The starting design is a 65-residue minibinder that lays two helices across the β-strands of its target, a mannose-6-phosphate isomerase type II C-terminal domain-containing protein from unclassified Candidatus Omnitrophota.

Target sequence: MDEKTLNQETASFVERPWGNYFKLFQEPGVWVKRVQVKPGARLSLQKHLRRSEKWIIVAGQGIAVIGKKEIPVEPGMVIDVPLETVHRIGNTGKANLVFIEVACGDYLSENDIIRLQDDFERKSP

Starting binder: SDFERIVRAIAAAIRFLRSLPPSYDKKQVIQELIAALRRIGEQDPELGPEVQELIDILEELLAQQ

A model of the two together, with the target as the first chain:
Amino acid sequence: MDEKTLNQETASFVERPWGNYFKLFQEPGVWVKRVQVKPGARLSLQKHLRRSEKWIIVAGQGIAVIGKKEIPVEPGMVIDVPLETVHRIGNTGKANLVFIEVACGDYLSENDIIRLQDDFERKSP
Amino acid sequence: SDFERIVRAIAAAIRFLRSLPPSYDKKQVIQELIAALRRIGEQDPELGPEVQELIDILEELLAQQ
């Protein structure tokens, strides 16, 4: 067996302009990801039609946008992202922002992302 | 509850981590999952025993890293 880390390029590891995520578990109706956001980066402002999410913040600092609220985030917080709710999380610190994402829904796909604003000008997943 | 489904999803993720070869460096994700579980247990105390059982498993796995 080859030595591997969870941040190596594999089928479970996905690199994004803002950082990366690793799929820890996926089955119909639920997934679990470890998400890492680089200092100064943020995800697109987006919503999902077919899934809700919970974000368990485990390292770093940032700001979450959930609907019309801006919530400073730090380790120990759990953030709810209901269905069809506009959201974004960004890293305002100097260290990586890390959270565990648990998603639940009837269609778990990156194709369920509707981007409203994107620092990296991506049109779709 | 919503937390109950999340704890079950994390339990499945732990089983996946345990199935990986010993050559994988799992320390950081194990520590992160322990932290996440503690926060969940604080927010839904009815899940406390299940959360603690998973933390115990993760701490044992961490000691083997």

Helix 1 covers a largely hydrophobic strip that includes target Phe22, Leu24, Phe25 and Val102. Helix 2 lies over target Ile56, Val58 and Ile100, and its Glu32 forms a salt bridge with target Arg34. All structures and outcomes are computed, with no experimental support. Each mutant is made from the baseline, the best design so far, and compared with it.

Threonine in place of Ser19 scores level with the baseline. Neither side chain keeps a steady hold on the target from this helix 1 position, and although binder Tyr24 gains a contact with target Phe22, serine stays.

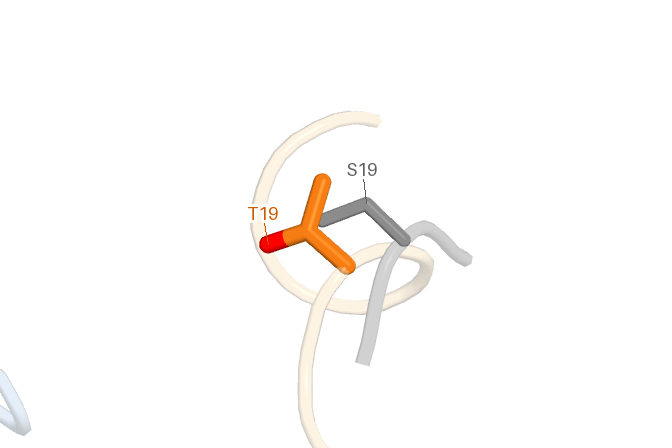
Threonine (orange) in place of Ser19 (gray), with no target residue near enough to be drawn in blue. Only one of the repeated predictions is pictured each time, with dashes for its possible hydrogen bonds; the text follows the consensus of the predictions, so the two can differ.

Aspartate in place of Glu32, with glutamate in place of Leu33, comes out behind in the prediction. Asp32 keeps the salt bridge to target Arg34, but position 33 leaves target Ile100 for Leu24. A carboxylate among hydrophobic side chains is a plausible cost, though neither mutation is tested alone.

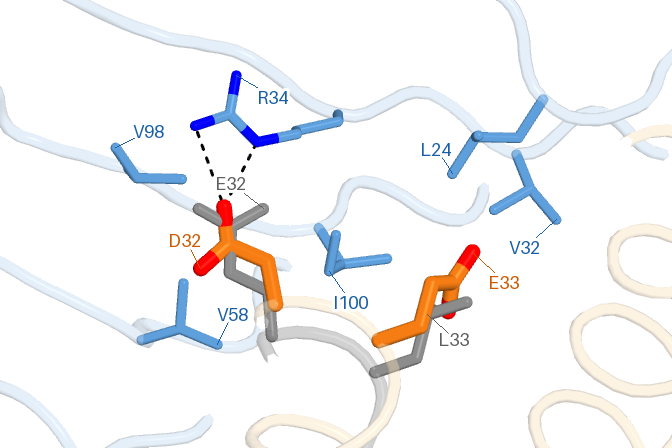
Aspartate in place of Glu32 and glutamate in place of Leu33, with target Leu24, Arg34 and Ile100.

Valine in place of Ile40 scores above the baseline and is carried forward. Isoleucine has no consistent target contact from this helix 2 position, whereas valine, one carbon smaller, grazes target Ile56. So light a contact does not fully explain the gain.

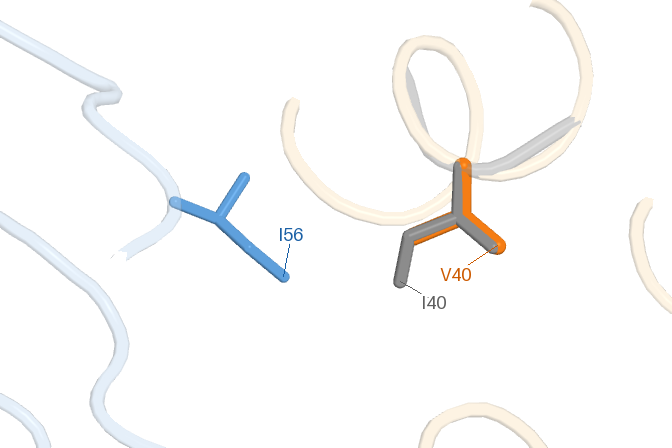
Valine in place of Ile40, beside target Ile56.

Phenylalanine in place of both Ile10 and Val40 comes out even, leaving the baseline unchanged. The old residues only brush the target, while Phe10 rests against target Ile100 and Val102, and Phe40 against Lys54 and Ile56. Binder Asp2 loses a salt bridge to target Lys54, which may offset the added packing.

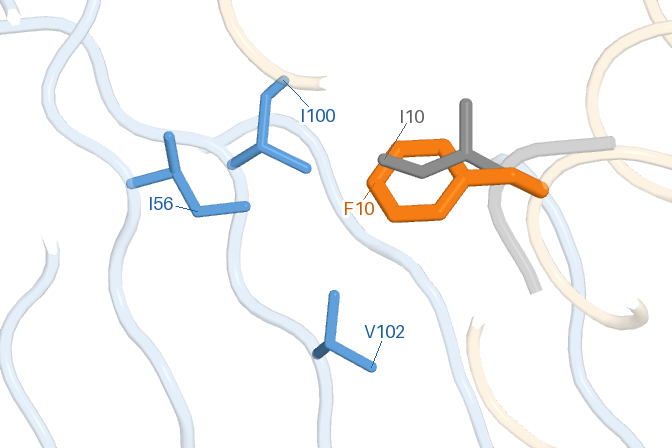
Phenylalanine in place of Ile10, with target Ile56, Ile100 and Val102.

With tyrosine in place of Glu32, the mutant is far less likely to bind, by the model. Glutamate pairs with target Arg34 and lies against Val58, but the tyrosine mutant cannot be placed reliably on the target. Losing the negative charge, adding a bulky ring, or both may be responsible.

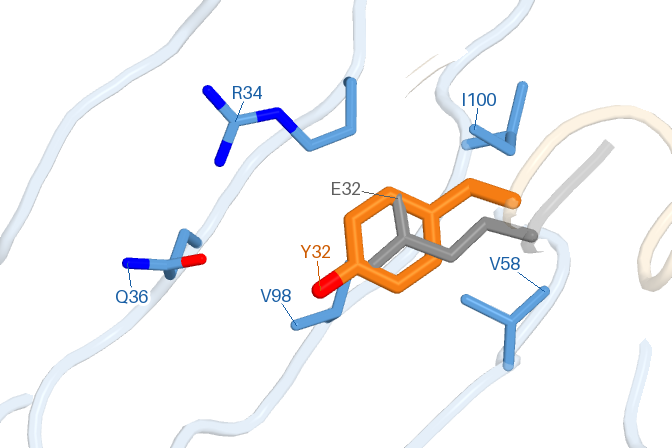
Tyrosine in place of Glu32, with target Arg34, Gln36 and Val58.

Phenylalanine in place of Leu17, with methionine in place of Leu33, scores far below the baseline. The leucines meet target Leu24 and Ile100, respectively. Neither replacement holds a stable contact, and the binder shifts. Both are still hydrophobic, suggesting that shape matters at one or both sites.

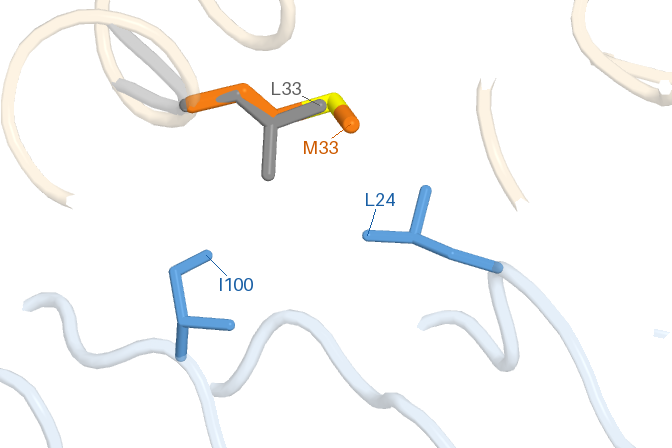
Methionine in place of Leu33, with target Leu24 and Ile100.

A mutant with tyrosine in place of Phe3 and proline in place of Tyr24 falls far behind in the prediction. Position 3 moves from skimming target Val78 to resting on Lys54. In the binder's loop, Tyr24 lies against target Leu6, whereas proline only grazes Met1. Helix 1 also loses contacts with target Leu24 and Val32, perhaps because proline constrains the adjoining loop.

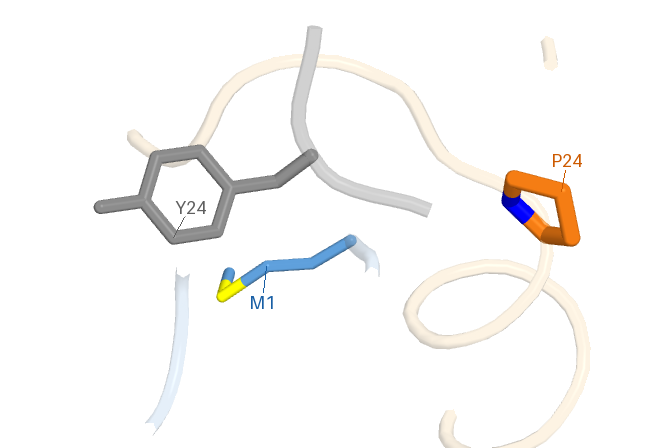
Proline in place of Tyr24 near target Met1, with the old binder laid onto the new pose.

Tyrosine in place of Phe3, with leucine in place of Ile10, comes out ahead in the prediction, and both mutations join the baseline. Tyr3 again settles against target Lys54, while Leu10 extends a light contact with target Val32 to Ile100 and Val102. Neither can be credited alone, but the result points to proline as the likelier liability in the preceding mutant.

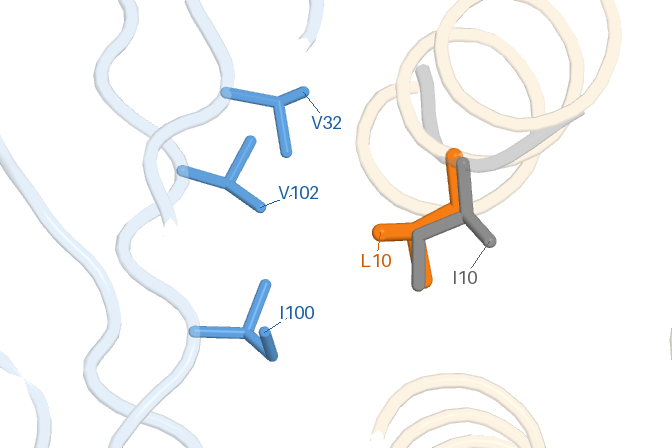
Leucine in place of Ile10, with target Val32, Ile100 and Val102.

Arginine in place of Ala9, with phenylalanine in place of Leu10, makes binding far less likely, by the model. Light contacts become firmer: Arg9 meets target Val30 and Val102, and Phe10 meets Ile56 and Ile100. However, binder Ala13 and Leu17 both lose target Leu24. The added bulk may lift helix 1, and arginine's charge probably suits this nonpolar patch poorly.

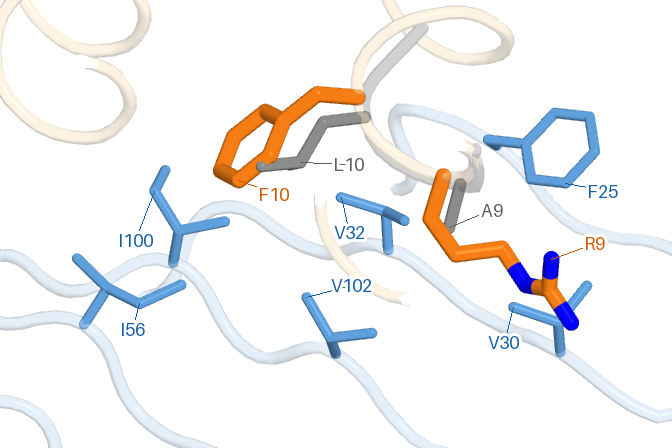
Arginine in place of Ala9 and phenylalanine in place of Leu10, with target Val30, Ile56, Ile100 and Val102.

Alanine in place of Arg39 scores above the baseline and is retained. Arginine touches target Ile56 and Gly76, and alanine keeps only Gly76. Binder Ala35 and Val40 now sit against target Val58 and Ile56, respectively, although contacts with target Thr5, Leu6 and Leu24 are lost elsewhere. Removing the long side chain may let helix 2 settle closer.

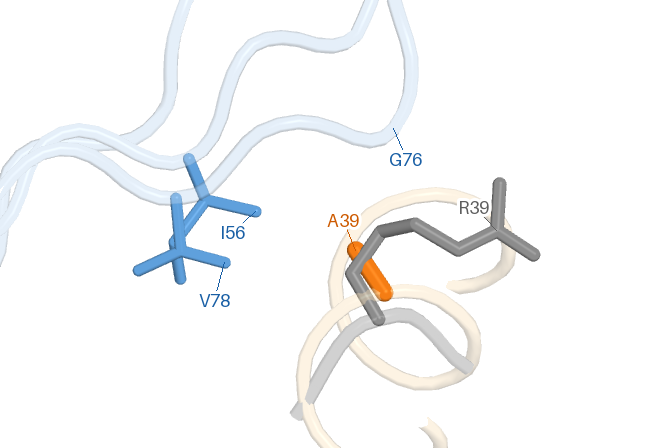
Alanine in place of Arg39, with target Ile56, Gly76 and Val78.

Lysine in place of Leu10, with methionine in place of Gln43, comes out far behind in the prediction. In the baseline, Leu10 faces target Val32, Ile56, Ile100 and Val102, and Gln43 rests on Val78. The mutant has no dependable bound arrangement. Burying a charge in that hydrophobic cluster is the likelier cause, though the mutations are not separated.

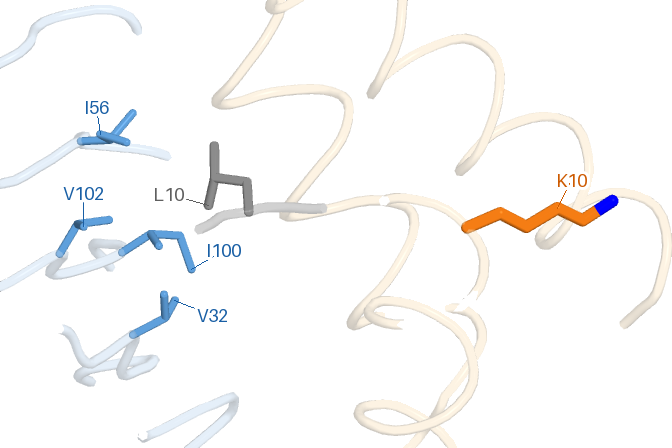
Lysine in place of Leu10, laid onto the earlier pose, with target Val32, Ile56, Ile100 and Val102.

Valine in place of Ile6, with phenylalanine in place of Leu10, scores about the same as the baseline and is not kept. Val6 preserves the contacts with target Lys54 and Val102, while Phe10 presses on Ile56 and Ile100, which leucine only brushes. A ring evidently can fit here, casting suspicion on Arg9, or the combined bulk, in the earlier pairing.

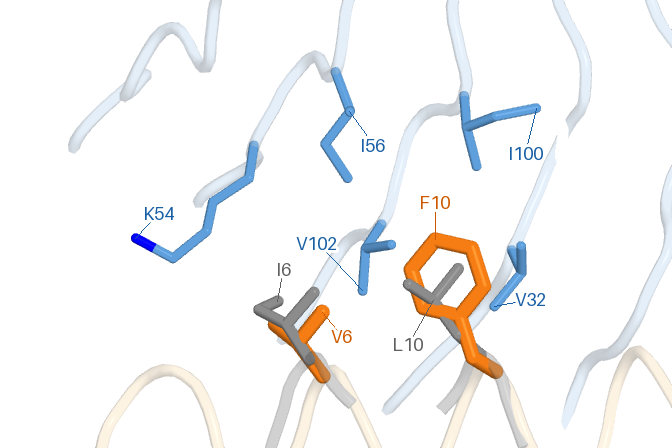
Valine in place of Ile6 and phenylalanine in place of Leu10, with target Lys54, Ile56, Ile100 and Val102.

With isoleucine in place of Tyr24 and tryptophan in place of Val40, the design is less likely to bind, by the model. Position 24 trades target Phe22 for a glancing contact with Thr5. Trp40 keeps target Ile56 and reaches Lys54, which binder Tyr3 and Ile6 both lose. Crowding by the indole and loss of the loop's aromatic ring could each contribute.

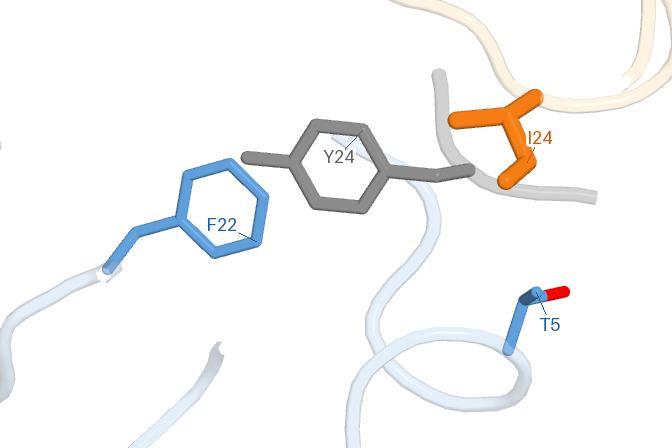
Isoleucine in place of Tyr24, with target Thr5 and Phe22.

Leucine in place of Phe16, with proline in place of Ala36, scores far below the baseline. Phe16 covers target Leu24, and Ala36 fits against target Ile56 and Ile100, but the mutant's placement is too uncertain to assign contacts. Proline lacks the backbone NH that a helix uses for hydrogen bonding and may distort helix 2, though the missing ring could also matter.

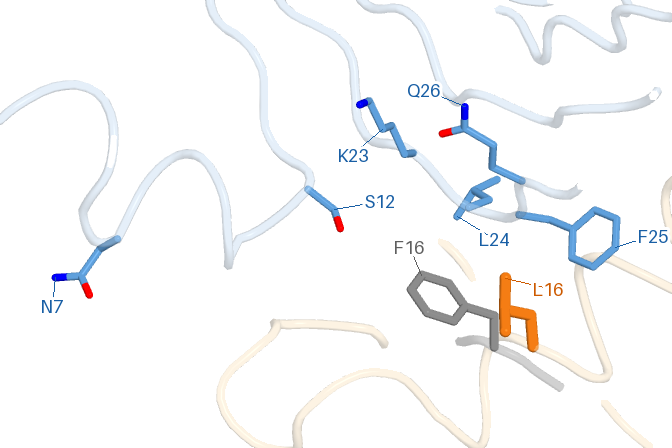
Leucine in place of Phe16, with target Lys23, Leu24 and Phe25.

Arginine in place of Val29 leaves the prediction essentially unchanged, so valine stays. Valine skims target Leu24 and Arg34. Arginine forms a salt bridge with target Glu3 but also brings its positive charge close to Arg34, so attraction and repulsion may cancel.

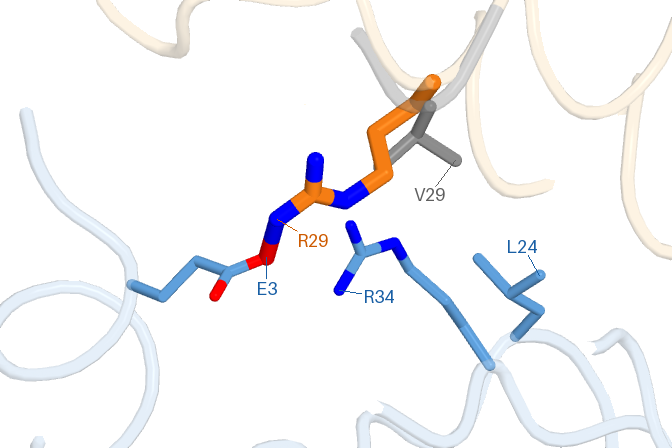
Arginine in place of Val29, with target Glu3, Leu24 and Arg34.

Glutamate in place of Gln43 ties with the baseline in the prediction and is not adopted. The two similarly shaped side chains both lie against target Val78, and the new charge finds no salt-bridge partner.

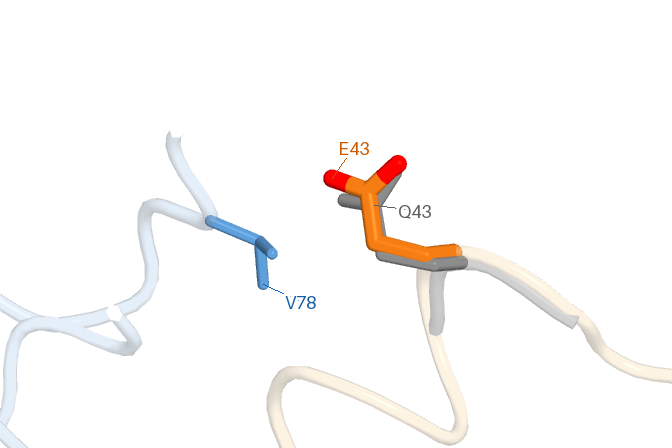
Glutamate in place of Gln43, beside target Val78.

Threonine in place of Ala39 scores on a par with the baseline, and alanine remains. Threonine keeps target Gly76 and adds Ile56, but binder Val40 loses its own contact with Ile56, suggesting that the packing is merely redistributed.

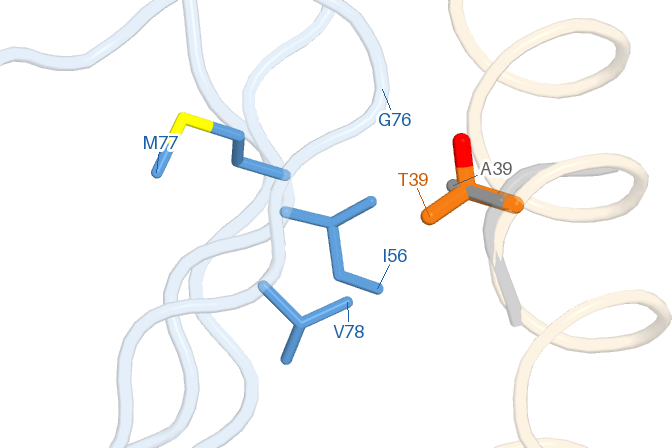
Threonine in place of Ala39, with target Ile56, Gly76, Met77 and Val78.

The best design overall has tyrosine in place of Phe3, leucine in place of Ile10, alanine in place of Arg39 and valine in place of Ile40. It comes out far ahead of the starting design in the prediction, and its interface is modelled with confidence.

Final binder: SDYERIVRALAAAIRFLRSLPPSYDKKQVIQELIAALRAVGEQDPELGPEVQELIDILEELLAQQ

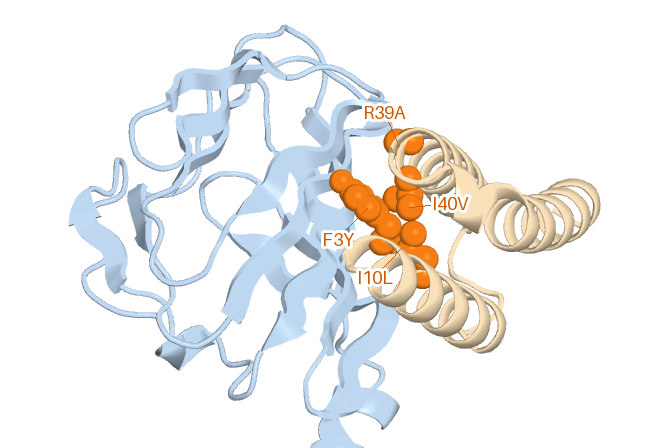
The final complex, with the target pale blue, the binder pale orange and the side chains that differ from the start as orange spheres.

Against this target, the predictions favor a closely fitting hydrophobic face with an acidic partner for target Arg34, supplied by Glu32. On helix 1, Tyr3 and Ile6 meet target Lys54, Leu10 faces the cluster around target Ile100, and Ala13 and Phe16 cover target Leu24. The loop's aromatic Tyr24 reaches target Phe22. On helix 2, the favored pattern is Leu33 against target Ile100 and small side chains at 36, 39 and 40 around target Ile56 and Gly76. The clearest gains come from trimming positions 39 and 40, while added contact alone often brings none. Binder positions 19, 29 and 43 tolerate the single mutations tried.

The predictions disfavor tyrosine at binder position 32. With less certainty, because the evidence comes from paired mutations, they also argue against charges at 9, 10 and 33, proline at 24 or 36, tryptophan at 40, and replacing Leu17 and Leu33 together.